# Side-chain changes in a minibinder against a Streptococcus equi bacteriocin

The target was a bacteriocin from Streptococcus equi.

Target sequence: MNERDLVQLIEQTLKDEEVQNNVTYRNLLEESLQQLSLKKPVYLVSTRLAGHISTYLMTNHYEAPKAIIVLAQSIASAPAKHRGLISIPFWLSNIFR

Starting binder sequence: NNSDDDEIKKLVKKLVEALLSFLESVIEDLLDNDDDDDDEEVEEFVQDAMSDVIAIRELKKNS

Predicted complex (target, then binder):
């Protein structure tokens, strides 16, 4: 995933009304956009997003706005050494169809 | 409708597992490539990411 793709995903996620009403997610995403505008590496910003979203899902009964789930799916589908990241995006696409 | 919600939660739990694997992979890559002692931003980031992984694993123990 390149910088432009991540920025577009974050901006689209911020447009979601449930995200706008969640100060924790809104602040996380706005900080991520600022970090990208400062030219921080995409993998650092993506990893920070992955960690914070995972924690919030586990402490919020695995419930989140659909836009957050789509963002997390896109981060988890990025190329990685572990095959588990690759296999999970395929079955997640059924949720959003 | 309740069965659809339960199905979504199962898939979100698998998404959390995938995110955790992604975090661990990035941490391993950064630690293996740590020949640059002047990169304090990367080291701070790795410590934050490791703290997230530890917190996630603790939450999984208590669920």
């Amino acid at each position: 995933m390149n910088e432009r793709d991540l920025v577009q995903l974050i901006e689209q996620t911020l447009k979601d009304e449930e995200v706008q009403n969640n100060v924790t997610y809104r602040n996380l995403l706005e900080e991520s956009l600022q970090q990208l505008s400062l030219k921080k590496p995409v993998y650092l910003v993506s990893t920070r997003l992955a960690g914070h979203i995972s924690t919030y899902l586990m402490t919020n009964h695995y419930e989140a706005p659909k836009a957050i789930i789509v963002l997390a799916q896109s981060i988890a589908s990025a190329p990685a050494k572990h095959r588990g990241l690759i296999s999970i995006p395929f079955w997640l696409s059924n949720i959003f169809r | 409708n309740n069965s659809d919600d339960d199905e979504i939660k199962k898939l979100v739990k698998k998404l959390v597992e995938a995110l955790l694997s992604f975090l661990e992979s990035v941490i391993e890559d950064l630690l293996d490539n740590d020949d640059d002692d002047d990169d304090e931003e990367v080291e701070e980031f790795v410590q934050d990411a490791m703290s997230d992984v530890i917190a996630i694993r603790e939450l999984k123990k208590n669920s």

All structures and effects on binding described here were computed by structure prediction, not measured in the laboratory.

## 1. Positions 22 and 45

With tryptophan in place of Phe22 and histidine in place of Phe45, interaction with the target was predicted to be about that of the parent, here the starting binder. On the binder's first helix, Trp22 kept the contacts with target Thr47, Ala50 and Ile75, added Ser46 and Ala76, and hydrogen-bonded to the backbone of Ile75 and Ala78. On the second helix, His45 retained target Leu44 but lost Thr47 and Arg48. Gain and loss may have cancelled.

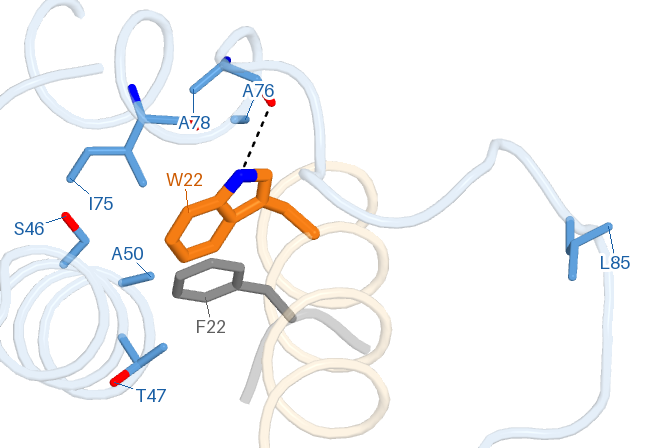
Tryptophan in place of binder Phe22 near target Thr47, Ile75 and Ala78, with the old side chain gray, the new one orange and target residues blue. Only one of the repeated predictions is pictured each time, with dashes for its possible hydrogen bonds; some don't hold up in repeat predictions, and the text doesn't count them.

## 2. Positions 15 and 59

For methionine in place of Leu15 and isoleucine in place of Leu59, the computed verdict was an equivalent binder. Met15, on the first helix, lay against target Ile69, Ala72 and Gln73 as leucine had. Ile59, on the second, kept target Thr59 but lost Met58. Both changes preserved hydrophobic character, which may explain the tolerance.

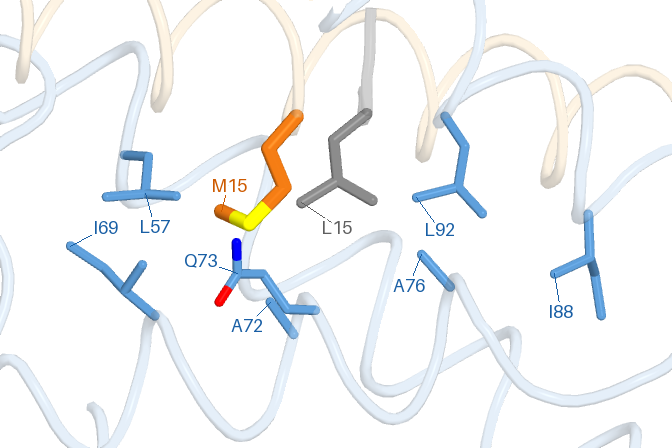
Methionine in place of binder Leu15, with target Ile69, Ala72 and Gln73.

## 3. Positions 11 and 45

Glutamate in place of Leu11 and lysine in place of Phe45 seemed to leave predicted affinity where it was. Leu11, on the first helix, had only grazed target Ile95, and glutamate made no persistent contact. Lys45 kept just target Leu44, the pose shifted, and binder Lys9 lost its salt bridge to target Glu63. An aromatic ring at position 45 appeared dispensable.

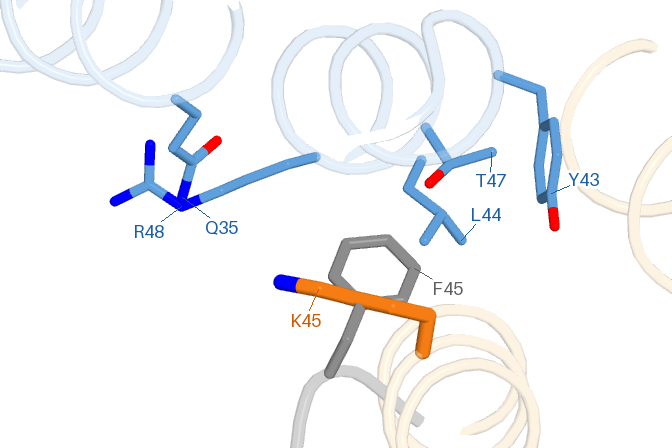
Lysine in place of binder Phe45, with target Leu44, Thr47 and Arg48.

## 4. Positions 13 and 45

The modelled effect on binding of leucine in place of Lys13 and valine in place of Phe45 was essentially null. Leu13, on the first helix, rested on target Tyr62 as lysine had, suggesting that this contact needed no charge. Val45 kept target Leu44 and Thr47 but not Arg48, and in a shifted pose binder Val42 also reached target Leu44.

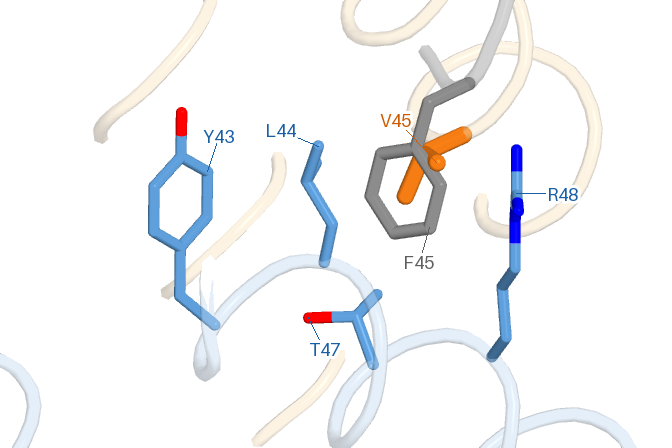
Valine in place of binder Phe45, with target Leu44, Thr47 and Arg48.

## 5. Positions 22 and 60

With lysine in place of Phe22 and leucine in place of Lys60, predicted affinity held steady. Lys22 gave up target Thr47 and Ala50 but lay along Ile75 and Ala76 and hydrogen-bonded to the Ala78 backbone, perhaps compensating for the missing ring. Leu60, late in the second helix, maintained the contact with target Met58.

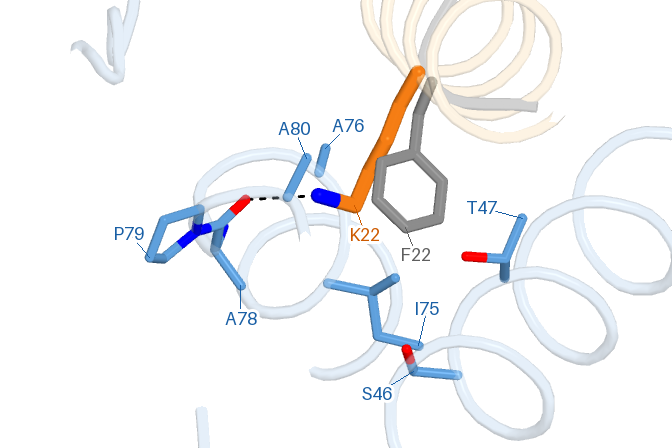
Lysine in place of binder Phe22, with target Ile75, Ala76 and Ala78.

## 6. Positions 11 and 56

Glutamine in place of Leu11 and valine in place of Ile56 were tried; binding stayed about level, per the model. Gln11 had no lasting target contact. Val56, on the second helix, preserved the packing against target Ser54 and Met58 and added Thr55, so a smaller aliphatic group seemed adequate. The starting binder remained the parent.

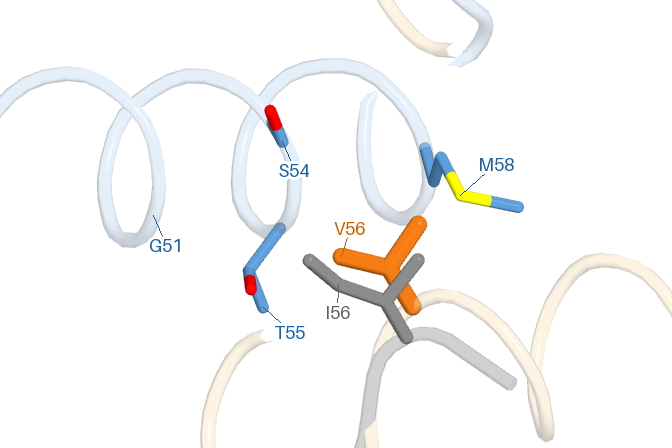
Valine in place of binder Ile56, with target Ser54, Thr55 and Met58.

## 7. Positions 11 and 26

With glutamate in place of Leu11 and threonine in place of Val26, interaction with the target was predicted to be favored. Val26, on the first helix, had only brushed target Tyr43 and Thr47, whereas the similarly shaped but more polar threonine settled against Thr47. Glu11 made no stable target contact, and a charge may suit that peripheral site better than leucine. It had brought no net gain in mutant 3, which hinted at a role for Thr26, but neither change was tested alone. Both were carried forward in the new parent.

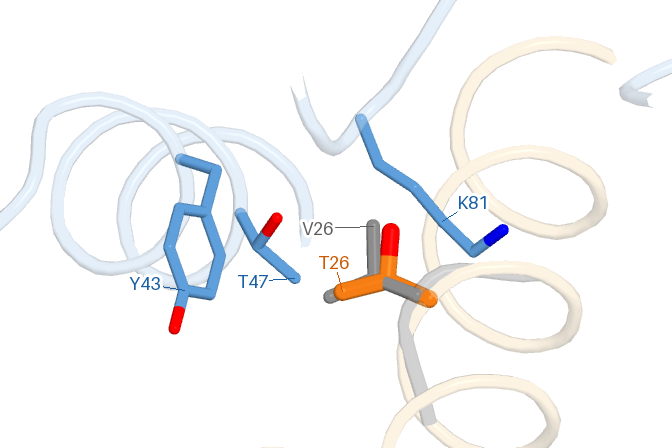
Threonine in place of binder Val26 near target Tyr43 and Thr47, with the old binder overlaid on the new pose.

## 8. Positions 28 and 60

For proline in place of Glu28 and valine in place of Lys60, the computed verdict was an impaired binder. Pro28 met target Trp91, where glutamate had made no regular contact, and Val60 still touched target Met58. These contacts did not explain the decline. Proline lacks the amide hydrogen used in helical hydrogen bonding and may have strained the first helix.

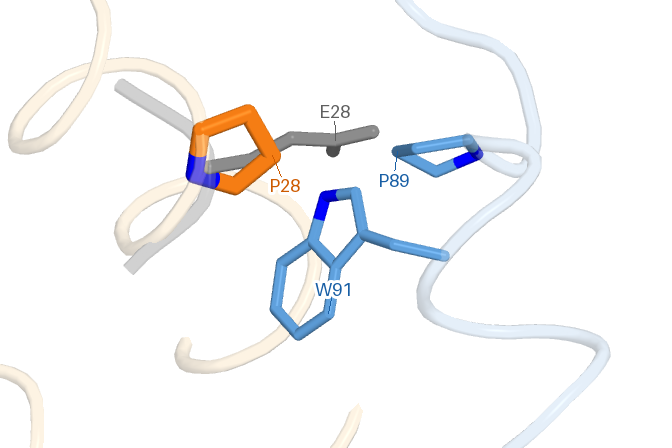
Proline in place of binder Glu28 near target Pro89 and Trp91, with the old binder overlaid on the new pose.

## 9. Positions 9 and 15

Arginine in place of Lys9 and isoleucine in place of Leu15 appeared to leave predicted affinity about the same. Arg9, early in the first helix, kept the salt bridge to target Glu63, leaned on Tyr62 and hydrogen-bonded to the His61 backbone. Ile15 retained target Ala72 and Gln73 but lost Ile69, possibly offsetting those additions.

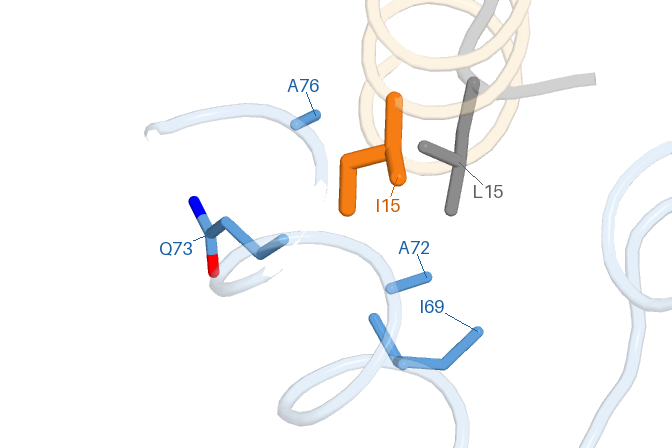
Isoleucine in place of binder Leu15, with target Ile69, Ala72 and Gln73.

## 10. Positions 12 and 52

The modelled effect on binding of isoleucine in place of Val12 and lysine in place of Asp52 was negligible. Ile12, on the first helix, occupied valine's hydrophobic site among target Leu57, Tyr62 and Ile69. Lys52, on the second, lay against target Gly51 as aspartate had, despite the reversed charge. Neither change was kept.

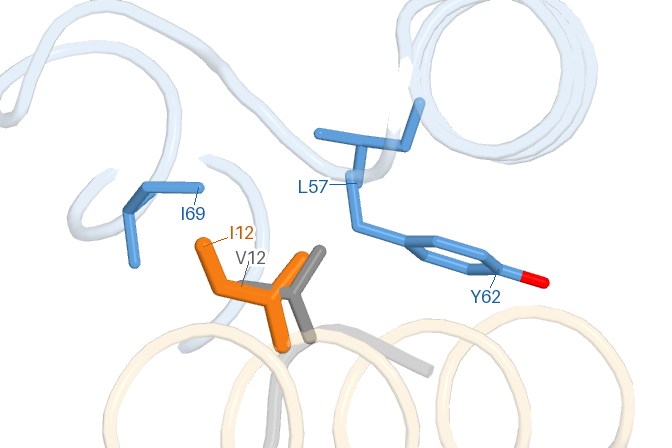
Isoleucine in place of binder Val12, with target Leu57, Tyr62 and Ile69.

## 11. Positions 13 and 18

With aspartate in place of Lys13 and proline in place of Ala18, predicted affinity went down. The short, charged Asp13 lost target Tyr62, while Pro18, like alanine, scarcely reached target Ala76. Binder Val12 and Val16 parted from target Ile69 and Leu57, respectively, and the salt bridge to Glu63 broke. Either the lost tyrosine contact or distortion of the first helix by proline could have been responsible.

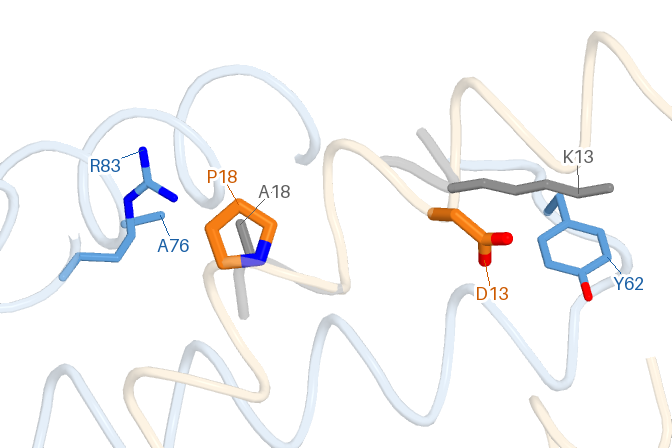
Aspartate in place of binder Lys13 and proline in place of Ala18, with target Tyr62 and Ala76.

## 12. Positions 25 and 26

Threonine in place of Ser25 and leucine in place of Thr26 were tried; binding dropped, per the model. Thr25 skimmed target Trp91, where serine had had no steady partner, and Leu26 kept target Thr47 while adding His82. However, binder Leu15, Leu19 and Phe22 lost target Ile69, Ala72 and Ile75, respectively. The bulkier leucine may have levered the first helix away from that surface.

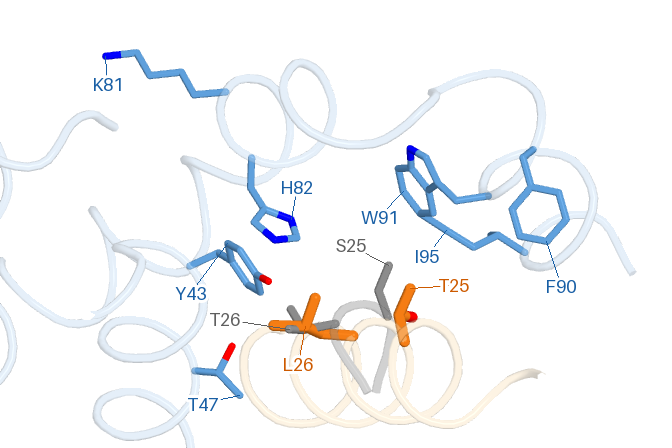
Leucine in place of binder Thr26 and threonine in place of Ser25, with target Thr47, His82 and Trp91.

## 13. Positions 15 and 23

With arginine in place of Leu15 and proline in place of Leu23, interaction with the target was predicted to be strongly disfavored. Leu15 had covered target Ile69, Ala72 and Gln73, and binder Leu23 had covered target Thr47, Ala50 and Gly51. The mutant could not be placed reliably, so its contacts were unknown. A charge on a largely nonpolar patch and a proline within the first helix were both plausible causes.

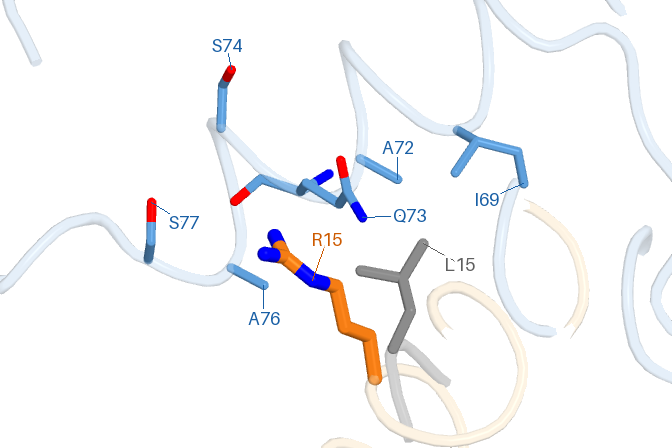
Arginine in place of binder Leu15 near target Ile69, Ala72 and Gln73, with the mutant overlaid on the parent's pose.

## 14. Positions 13 and 56

For methionine in place of Lys13 and leucine in place of Ile56, the computed verdict was a greatly improved binder. Met13 kept the contact with target Tyr62, offering the ring a flexible, uncharged partner. Leu56 stayed on target Met58 and exchanged Ser54 for Thr55. Binder Lys9 traded its salt bridge with target Glu63 for packing on Tyr62, binder Ser63 hydrogen-bonded to that tyrosine, and binder Phe45 gained target Tyr43. A better fit around target Met58 and Tyr62 was a likely explanation, although the changes were not separated. This mutant became the parent.

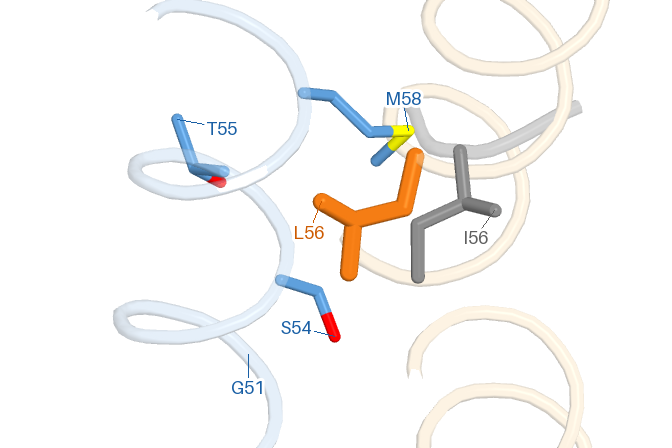
Leucine in place of binder Ile56 near target Ser54, Thr55 and Met58, with the old binder overlaid on the new pose.

## 15. Positions 44 and 60

Arginine in place of Glu44 and asparagine in place of Lys60 left predicted affinity far lower. Position 44, on the second helix, had no steady target contact in either form. Asn60 still met target Met58, while binder Phe45 lost target Tyr43. The contacts offered little explanation for so large a decline, though a short, polar asparagine may cover methionine less well than lysine does.

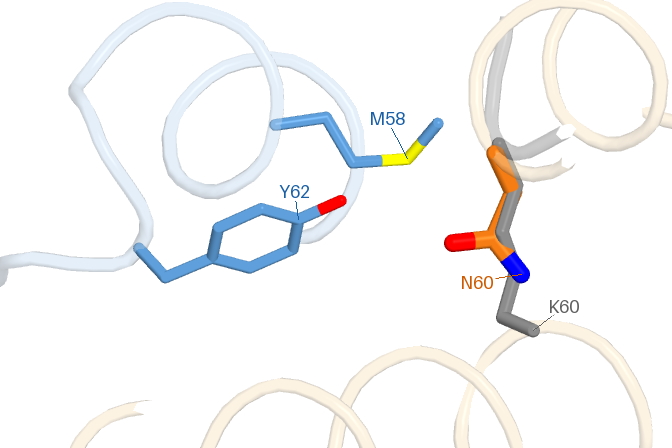
Asparagine in place of binder Lys60 near target Met58 and Tyr62, with the old binder overlaid on the new pose.

## 16. Positions 9 and 56

The modelled effect on binding of arginine in place of both Lys9 and Leu56 was highly unfavorable. Arg9 engaged target His61, Tyr62 and Glu63, as it had without net penalty in mutant 9. Arg56 kept target Met58 but lost Thr55, and binder Lys60 and Ser63 released target Met58 and Tyr62, respectively. A bulky, charged group at position 56 was therefore the likelier cause.

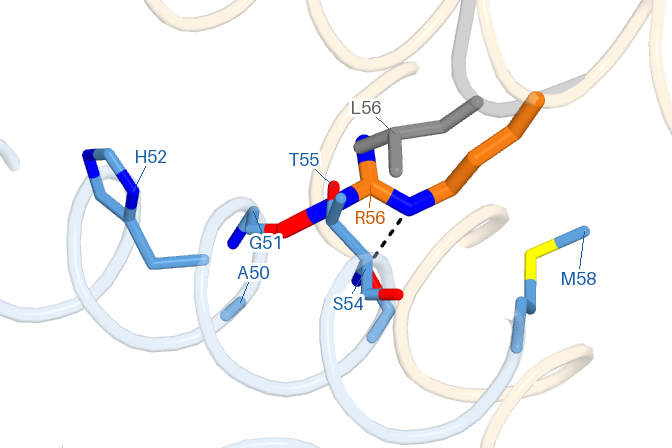
Arginine in place of binder Leu56 near target Thr55 and Met58, with the old binder overlaid on the new pose.

## 17. Positions 33 and 60

With aspartate in place of Asn33 and asparagine in place of Lys60, predicted affinity went down sharply. Neither residue at position 33, late in the first helix, steadily contacted the target. Asn60 kept target Met58 and hydrogen-bonded to Tyr62, while binder Ser63 lost its bond to that tyrosine and binder Phe45 lost target Tyr43. The resemblance to mutant 15 implicated Asn60 without isolating it.

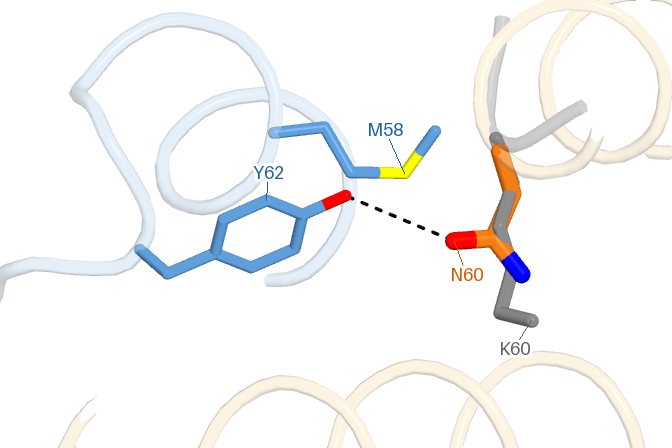
Asparagine in place of binder Lys60 beside target Met58 and Tyr62, with the old binder superposed on the new pose.

## 18. Positions 22 and 33

Asparagine in place of Phe22 and aspartate in place of Asn33 were tried; binding fell, per the model. Phe22 had spanned target Ser46, Thr47, Ala50, Ile75 and Ala76, whereas asparagine only grazed Thr47 and Ala80. Binder Asp33 again found no partner. The pose shifted, and binder Leu15, Leu19 and Leu23 each lost some packing. Since tryptophan and lysine had been tolerated at position 22, asparagine was probably too short to fill the site.

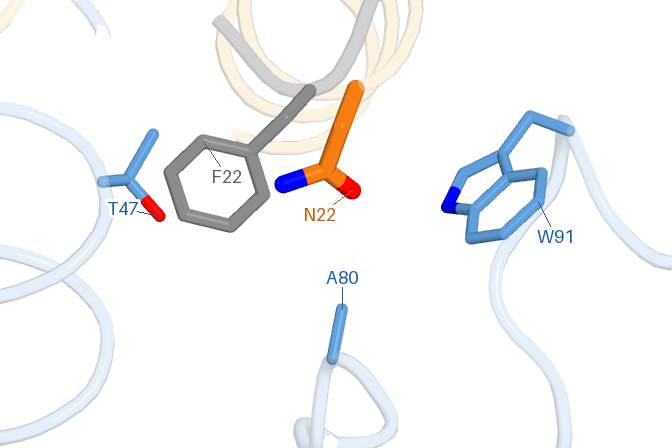
Asparagine in place of binder Phe22 near target Thr47 and Ala80, with the old binder overlaid on the new pose.

## The resulting design and the target's preferences

Mutant 14 was the best design, with far better predicted binding than the start and a confidently modelled interface. It carried glutamate in place of Leu11, methionine in place of Lys13, threonine in place of Val26 and leucine in place of Ile56.

Final binder sequence: NNSDDDEIKKEVMKLVEALLSFLESTIEDLLDNDDDDDDEEVEEFVQDAMSDVIALRELKKNS

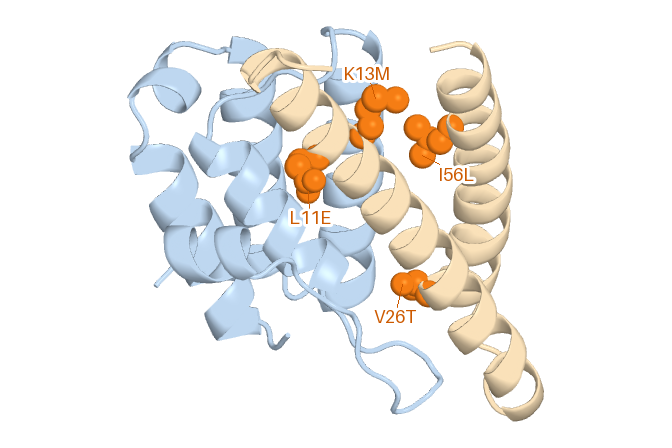
The final complex, with the target pale blue, the binder pale orange and side chains that differ from the start as orange spheres.

The predictions favored a hydrophobic face on the binder's first helix. Binder Val12, Met13 and Val16 gathered around target Tyr62, while binder Leu15, Leu19, Phe22 and Leu23 covered the surface formed by target Thr47, Ala50, Ile69, Ala72, Ile75 and Ala76. Position 22 appeared to need a side chain long enough to reach target Ile75, and position 26 fared best with the small threonine.

On the second helix, the predictions favored an aliphatic residue at position 56, with leucine in the best design, joining Leu59 against target Thr55 and Met58. Lysine or leucine served at position 60. Position 45 was permissive, and the salt bridge to target Glu63 was dispensable, whereas that between binder Glu41 and target Lys40 was present but untested.

Because changes came in pairs, individual liabilities remained inferences. The predictions favored avoiding proline within the first helix, aspartate at 13, arginine at 15 or 56, asparagine at 22 or 60, and added bulk at 26.